Mutations in a nanobody designed against glycine cleavage system H protein

The target was the glycine cleavage system H protein of an Actinomycetota bacterium.

Target sequence: MIKYTETYEYIIVDGNVGTVGISGEASDKLGEIYLVELPEIGKSFAKGQEAAVIESVKSAADVYCPVGGNVIEINSALETKPELVSNSPLEDGWLFKIEIADTSELAELMDREEFKKHLNEES

Starting nanobody, numbered sequentially along the chain: EVQLVESGGGLVQPGGSLRLSCVGSGRISSNTIVGWYRQAPGQEPEFLARIYGTDSTYYADSVKGRFTISRDLAKSTVYLQMDYLKPEDTAVYYCNAKRAMEDDQAWGQGTQVTVSS

In silico complex, binder last:
């Protein structure tokens, strides 16, 4: 199951584990990504709290945690290959994994169709 | 683009309340992240609160429970309700608006809040 936030993050859910990254649409907005600042394993975040930072040649963007959880894994490949976030956002370019604290928060997130409508509401 | 104007600052006694307003000249939508910050002289800016999405909010620990962020999208306005004010809340208060994954930010010029006897 995949869900999206209004701030262009995704979470791929398998049981109580969520894999967090930014959508392909978000990576397109950022341009060339050269640095990713990942959270510490074991740290807990609330829904909407800044958990990571992506730095591109155009900007630095906060990554907000889609739902509350505790970080159980980070994608260490991004230390040397930050371009994976752009080149493979949903596969090799994931950022971190959380153990979800409250799965009812997922109901507040968008599915893919709702997310596409959200993108079209930008003007 | 969004241009921001803060208002509602002033002098207030300890324990009092103020409501700050941040009015956007452009559209504030659900994908606009609006935050409140404050800066006292000689200090670094401090994040206070943020509102985004469908009424999603996040608060710094220093103000949680005393400050409430809200918005009125029809008026392109974001509010900061500040209750039980303390002298250490004295600062210039700024609002900031940005869109997710974009570098362009807008800052207001600030509104002074002074909490003093």
């Amino acid at each position: 199951m995949i869900k999206y936030t209004e701030t262009y993050e995704y979470i791929i859910v398998d049981g109580n584990v969520g894999t967090v990254g930014i959508s392909g649409e978000a990576s397109d907005k950022l341009g060339e990504i050269y640095l990713v600042e990942l959270p510490e394993i074991g740290k807990s975040f609330a829904k909407g709290q800044e958990a990571a930072v992506i730095e591109s040649v155009k900007s630095a963007a906060d990554v907000y945690c889609p739902v509350g959880g505790n970080v159980i894994e980070i994608n260490s490949a991004l230390e040397t290959k930050p371009e994976l976030v752009s080149n493979s956002p949903l596969e090799d370019g994931w950022l971190f994994k959380i153990e979800i604290a409250d799965t009812s928060e997922l109901a507040e997130l968008m599915d893919r169709e709702e997310f596409k409508k959200h993108l079209n509401e930008e003007s | 683009e969004v241009q921001l104007v803060e208002s509602g600052g002033g002098l207030v006694q300890p324990g009092g309340s103020l409501r700050l307003s941040c009015v956007g000249s452009g559209r504030i939508s659900s994908n606009t992240i609006v935050g409140w910050y404050r800066q006292a002289p000689g200090q670094e800016p401090e994040f206070l609160a943020r509102i985004y999405g469908t009424d999603s909010t996040y608060y710094a620990d220093s103000v949680k429970g005393r400050f409430t962020i809200s918005r009125d999208l029809a008026k392109s306005t974001v509010y900061l309700q500040m209750d039980y004010l303390k002298p250490e809340d004295t600062a210039v208060y700024y609002c900031n608006a940005k869109r997710a994954m974009e570098d362009d930010q807008a800052w207001g010029q600030g509104t002074q809040v002074t909490v003093s006897s």

All structures and binding outcomes described here were computed, and none was measured.

The first mutant, S56G/R99D, was predicted to be harmful for binding to the target. In the starting nanobody, S56 in CDR2 only grazed the target's K47, and R99 in CDR3 only grazed the target's E122. The mutant could not be placed reliably on the target, and such marginal contacts did little to explain why. Aspartate may have been repelled by E122, or glycine may have loosened CDR2, but the two effects were not separated. The starting design remained the parent sequence, the one on which new mutations were made.

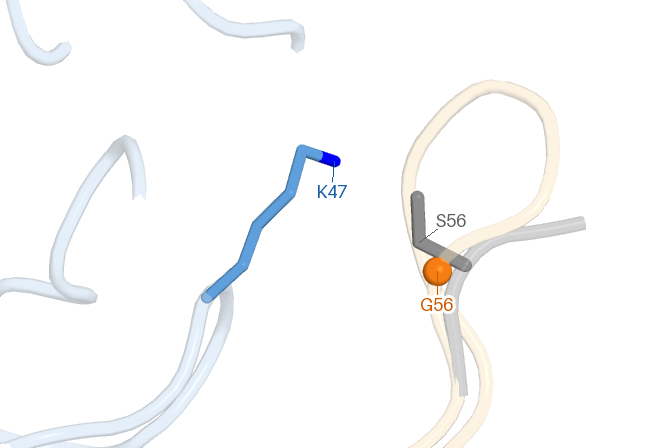
S56G laid onto the parent's pose near target K47, with the old side chain in gray, the new one in orange and target residues in blue. Here and below, any dashes link polar atoms that lie close in one sampled model; the text counts only contacts that most of the models share.

Relative to the parent sequence, Y52W/Y58D made the nanobody a poorer predicted binder. Both tyrosines lay in CDR2 and faced one target loop: Y52 rested against G48, while Y58 lay against Q49 and hydrogen-bonded to it. No dependable model of the mutant complex emerged. Tryptophan may have been too bulky, and aspartate replaced a broad ring with a short, charged group near an acidic part of the target. Either could have been responsible, and neither was kept.

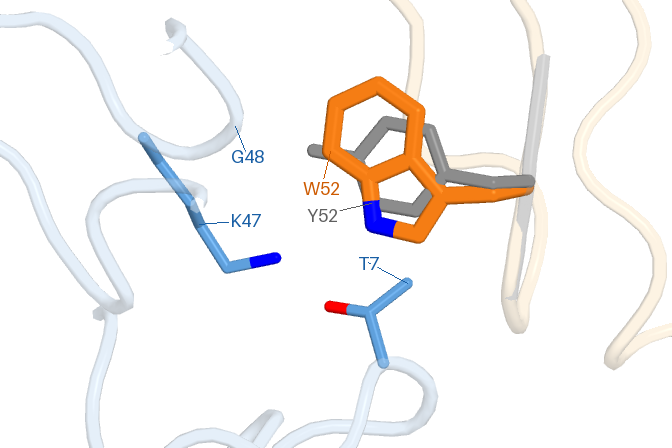
Y52W laid onto the parent's pose, with target T7, K47 and G48.

As for T32N/Y58F, the nanobody ended up binding better in the prediction. Position 32 in CDR1 made no lasting contact with the target as either threonine or asparagine. At position 58, removing the hydroxyl gave up the hydrogen bond to target Q49, but the phenylalanine ring lay against both G48 and Q49. Nearby, the nanobody's N31 lost its hydrogen bond to target E122. A ring fitting well against the loop may have mattered more than these bonds, although an indirect effect of N32 could not be excluded. Both mutations entered the parent sequence.

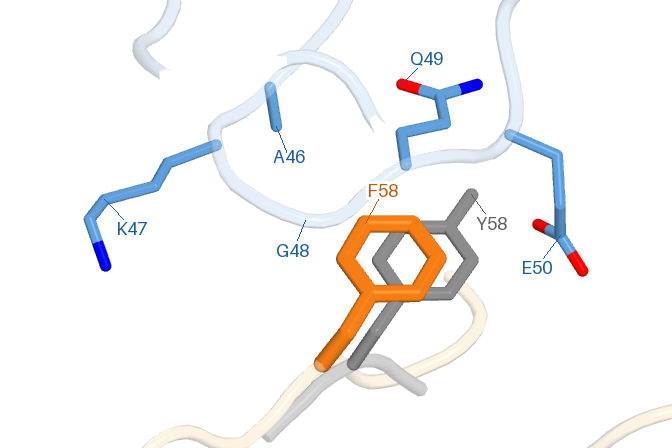
Y58F beside the target segment from A46 to E50.

In silico, R50M lowered the expected affinity sharply. R50 in CDR2 had formed a salt bridge with target E50, donated a hydrogen bond to the backbone of G48 and leaned against Y64. With methionine, the model found no trustworthy binding arrangement. Methionine is long and flexible, but it has neither a positive charge nor a hydrogen-bond donor in its side chain, so the loss probably reflected arginine's polar interactions. R50 was retained.

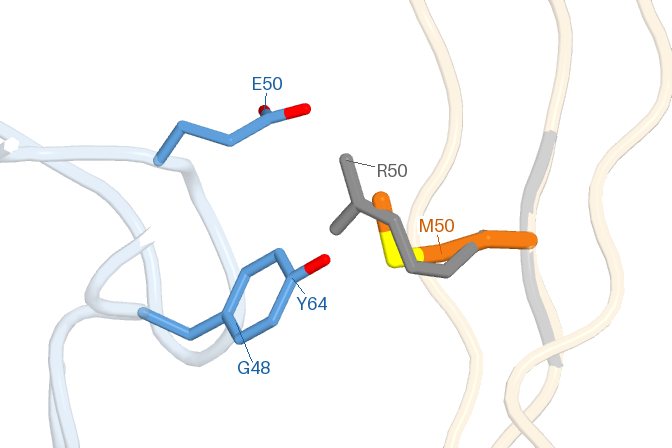
R50M laid onto the parent's pose, with target G48, E50 and Y64.

In models of the complex, the I33D mutant bound far less favorably than the parent sequence. I33 in CDR1 had nestled against target T7 and Y64, and the position of the mutant on the target was uncertain. A carboxylate is costly to remove from water and gains little from lying against an aromatic ring, so this site appeared to need a nonpolar side chain. The mutation was dropped.

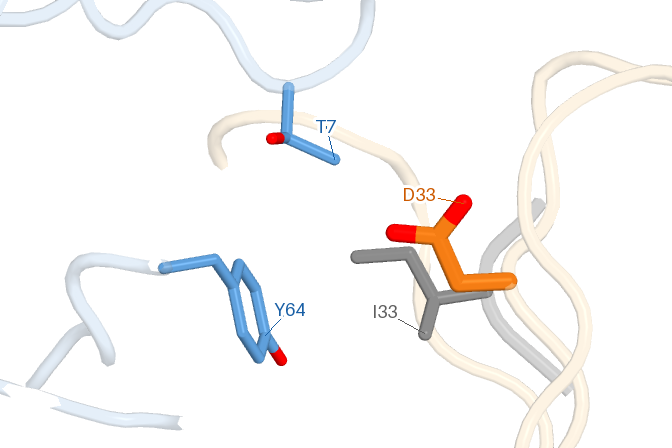
I33D laid onto the parent's pose, with target T7 and Y64.

For binding to the target, M101F was predicted to be highly beneficial. In the parent sequence, M101 in CDR3 touched target Y8, A26, K29 and L30. Phenylalanine kept those contacts and also reached I22 and A61, spanning a largely hydrophobic site formed by strand, helix and loop residues. The larger, more rigid ring probably filled this site more completely than the slender methionine chain. The nanobody's D103 lost contact with target S59, but any cost was outweighed. Because this was a single mutation, the gain could be assigned to F101, which joined the parent sequence.

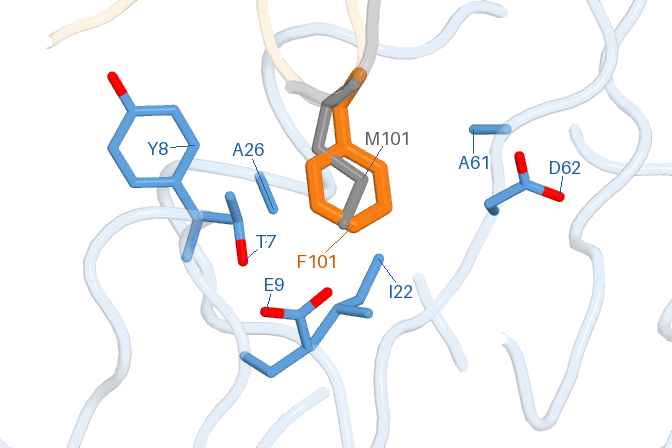
M101F among target residues including Y8, I22, A26 and A61.

Relative to the updated parent sequence, F58M gave a poorer predicted binder. Methionine touched the same target residues as phenylalanine, G48 and Q49, so the contacts alone did not explain the decline. One possibility was that a flat ring covers the exposed backbone around a glycine more effectively than a flexible chain, and gives up less freedom on binding. F58 stayed.

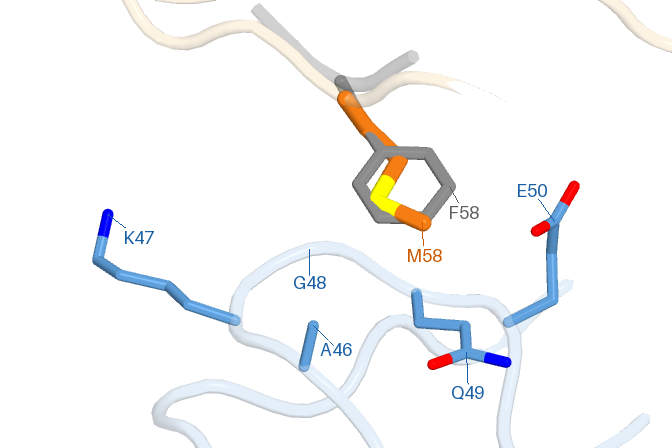
F58M beside the target segment from A46 to E50.

As for S29P, the nanobody ended up with weaker predicted binding. Neither serine nor proline at this CDR1 position held a persistent contact with the target. The changes appeared elsewhere: the nanobody's I33 lost contact with target Y64, and its T54 lost a hydrogen bond to target E6. Proline restricts the backbone and removes an amide hydrogen, so it may have reshaped CDR1 and shifted the neighboring CDR2. Serine was kept.

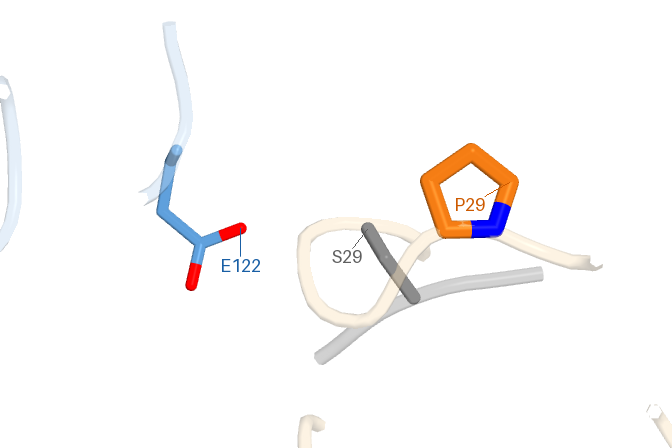
S29P, shown with target E122.

In silico, A100P/D103A raised the expected affinity. Both CDR3 positions kept their partners, with residue 100 against target T7 and Y8 and residue 103 against target K58, so the contacts offered no direct explanation. Proline may have held the loop in a shape that presented F101 well. Removing the aspartate may have eased repulsion from an acidic target overall, even though the nearest partner was a lysine. Neither mutation was tested alone, and the pair was carried into the parent sequence together.

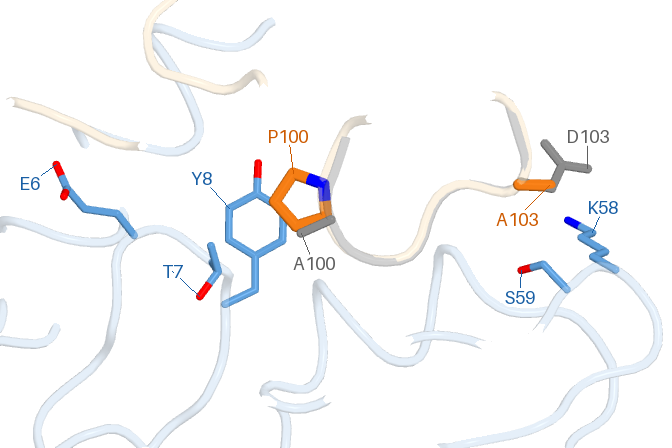
A100P/D103A, with target T7, Y8, K58 and S59.

In the modelled complex, the S56T mutant bound far less favorably than the parent sequence. By this stage, S56 in CDR2 was hydrogen-bonded to target E6. Threonine also carries a hydroxyl, but it did not make that bond and only brushed target K47 and G48. The nanobody's T54 lost a hydrogen bond to E6 as well, and a new contact between F58 and target A46 did not compensate. The added methyl group probably disturbed the geometry that let T54 and S56 hold the same glutamate. The mutation was not kept.

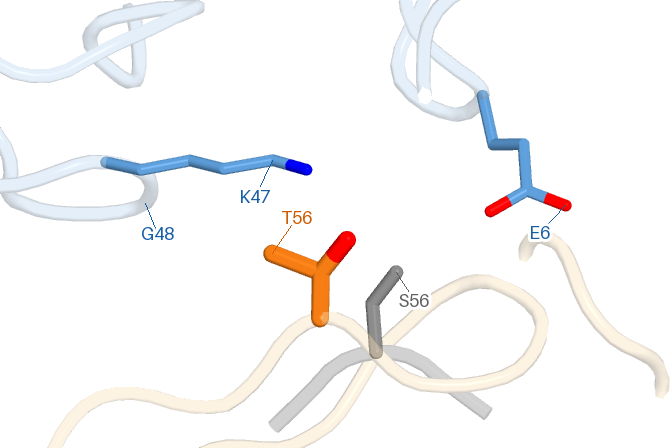
S56T, with target E6, K47 and G48.

For binding to the target, R50I was predicted to be very harmful. Isoleucine preserved the contact with target Y64, but the salt bridge to E50 and the hydrogen bond to the G48 backbone both disappeared. The nanobody's F58 picked up a contact with target A46, without rescuing the result. Together with R50M, this suggested that nonpolar contact supplied only a small part of what arginine contributed. The parent sequence was unchanged.

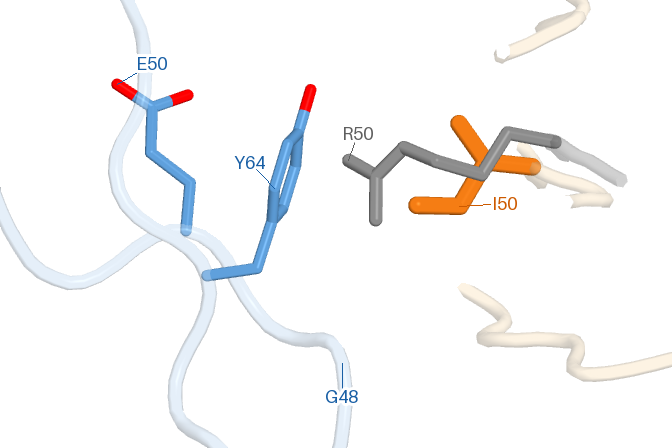
R50I, with target G48, E50 and Y64.

Relative to the parent sequence, I33Y made the nanobody a much poorer predicted binder. The isoleucine had fitted against target T7 and Y64, whereas the tyrosine mutant gave no reliable bound structure. The ring may simply have been too large for the space. Since aspartate had also fared badly here, both size and polarity seemed to matter, and the compact, hydrophobic I33 was retained.

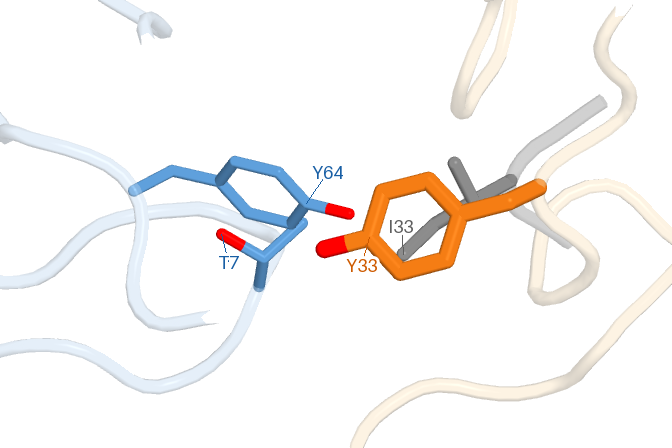
I33Y, with target T7 and Y64.

As for N31Q/S56L, the nanobody ended up binding much worse in the prediction. N31 in CDR1 had rested against target E122. The longer glutamine kept that contact, touched H118, and formed hydrogen bonds to Y8 and the H118 backbone. In CDR2, however, leucine could not make the serine's hydrogen bond to target E6 and made only glancing contact with it. Given the earlier S56T result, position 56 was the likelier source of the loss, though the effect of Q31 alone remained unknown. Added contacts at one site did not ensure a better design, and both mutations were discarded.

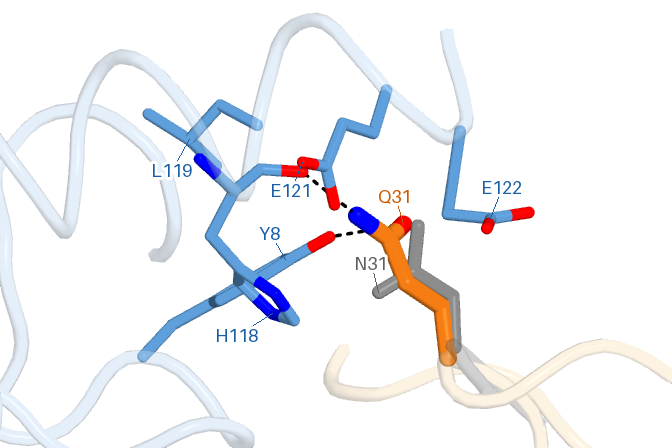
N31Q, with target residues including Y8, H118 and E122.

In silico, G53K/K98I greatly lowered the expected affinity. G53 in CDR2 had lain just within reach of target E6, and K98 in CDR3 had formed a salt bridge with target D62. The mutant could not be positioned with confidence. Isoleucine removed the charge needed for that salt bridge, while lysine added a long side chain where there may have been room only for glycine. Their shares of the loss could not be told apart, and neither was adopted.

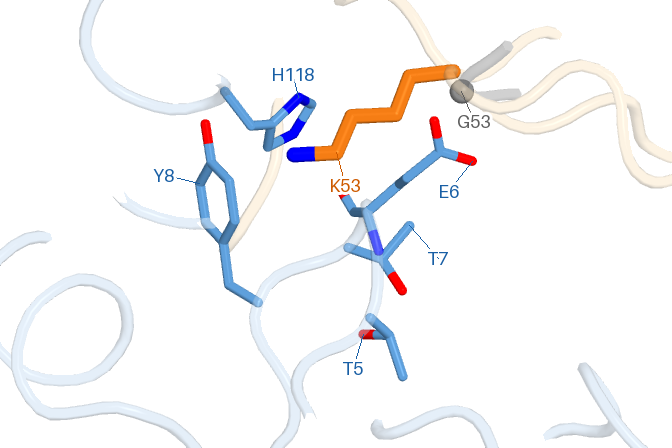
G53K laid onto the parent's pose, with target residues including E6, T7 and H118.

In models of the complex, the R50Y/F58M mutant bound far less favorably than the parent sequence. Tyrosine at position 50 kept a hydrogen bond to the target's G48 backbone and lay against E50 and Y64, but being neutral, it could not form the salt bridge. Methionine at position 58 touched Q49 and no longer reached G48. F58M had already been unfavorable alone, so the loss could not be assigned wholly to Y50. Still, the result fitted the idea that position 50 needed a positive charge as well as a hydrogen-bond donor. The parent sequence stood.

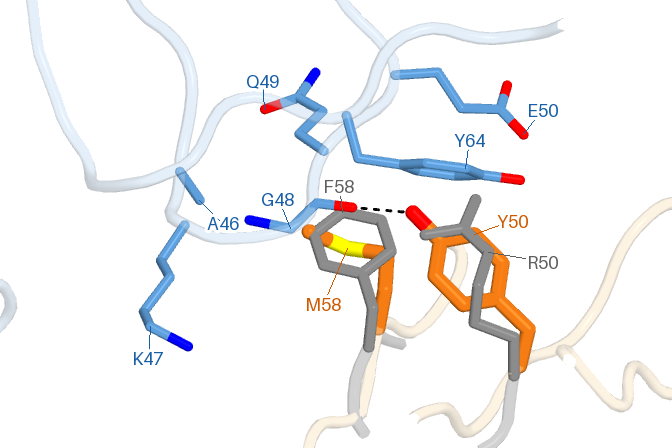
R50Y/F58M, with the target segment from A46 to E50 and target Y64.

For binding to the target, R50M/F58L was predicted to be strongly detrimental. Methionine at position 50 touched target G48 and Y64 but made neither of arginine's polar interactions. Leucine at position 58 kept contact with Q49 and lost G48. The nanobody's K98 gained a hydrogen bond to target Y64, which was not enough to offset these changes. R50M alone had caused a large loss in an earlier parent sequence and could have accounted for this one, leaving the effect of leucine uncertain. Neither mutation was kept.

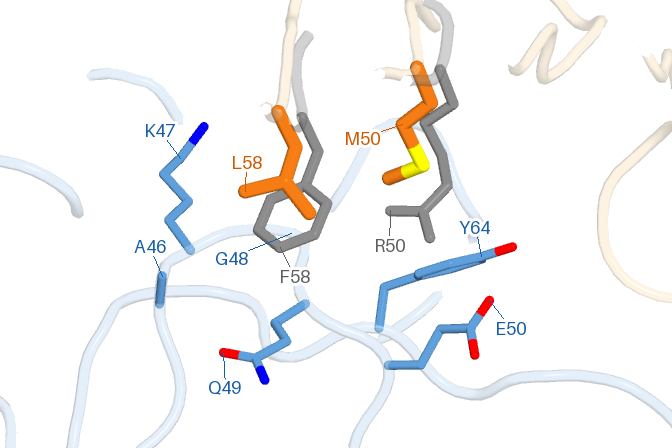
R50M/F58L, with the target segment from A46 to E50 and target Y64.

The best design overall was T32N/Y58F/A100P/M101F/D103A. It was predicted to bind far better than the starting nanobody, and its interface was modelled with confidence.

Final nanobody: EVQLVESGGGLVQPGGSLRLSCVGSGRISSNNIVGWYRQAPGQEPEFLARIYGTDSTFYADSVKGRFTISRDLAKSTVYLQMDYLKPEDTAVYYCNAKRPFEADQAWGQGTQVTVSS

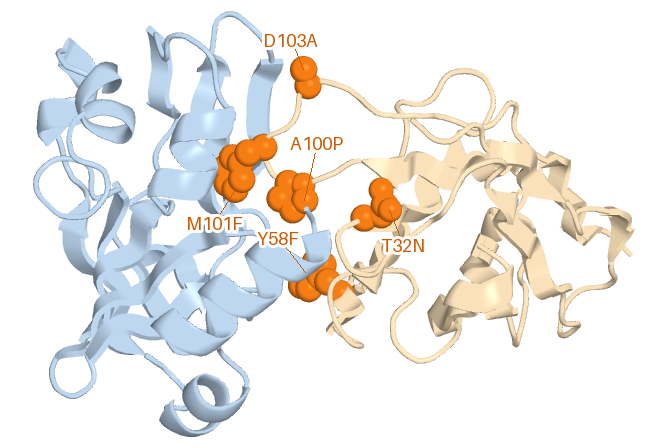
The whole final complex, with the target in pale blue, the nanobody in pale orange and the side chains that differ from the start as orange spheres.

Taken together, the predictions favored a binder that filled the target's hydrophobic site around Y8, I22, A26, L30 and A61 with an aromatic ring, as F101 did. They favored a compact nonpolar residue, I33, against target T7 and Y64, and a flat ring, F58, over target G48 and Q49. Proline at 100 and alanine at 103 were favored as a pair, while N32 was supported only in combination with F58.

Around these contacts, the predictions favored precisely placed polar groups. Arginine at 50 paired with target E50 and the G48 backbone, and every mutant that replaced it fared much worse. The small hydroxyl residues T54 and S56 held target E6. K98 and E102 formed salt bridges with target D62 and K29, respectively, although neither was tested alone. The changes to avoid, on this computed evidence, were neutral residues at 50, a charged or bulky residue at 33, even slightly larger side chains at 56, methionine in place of the ring at 58, and proline at 29 in CDR1.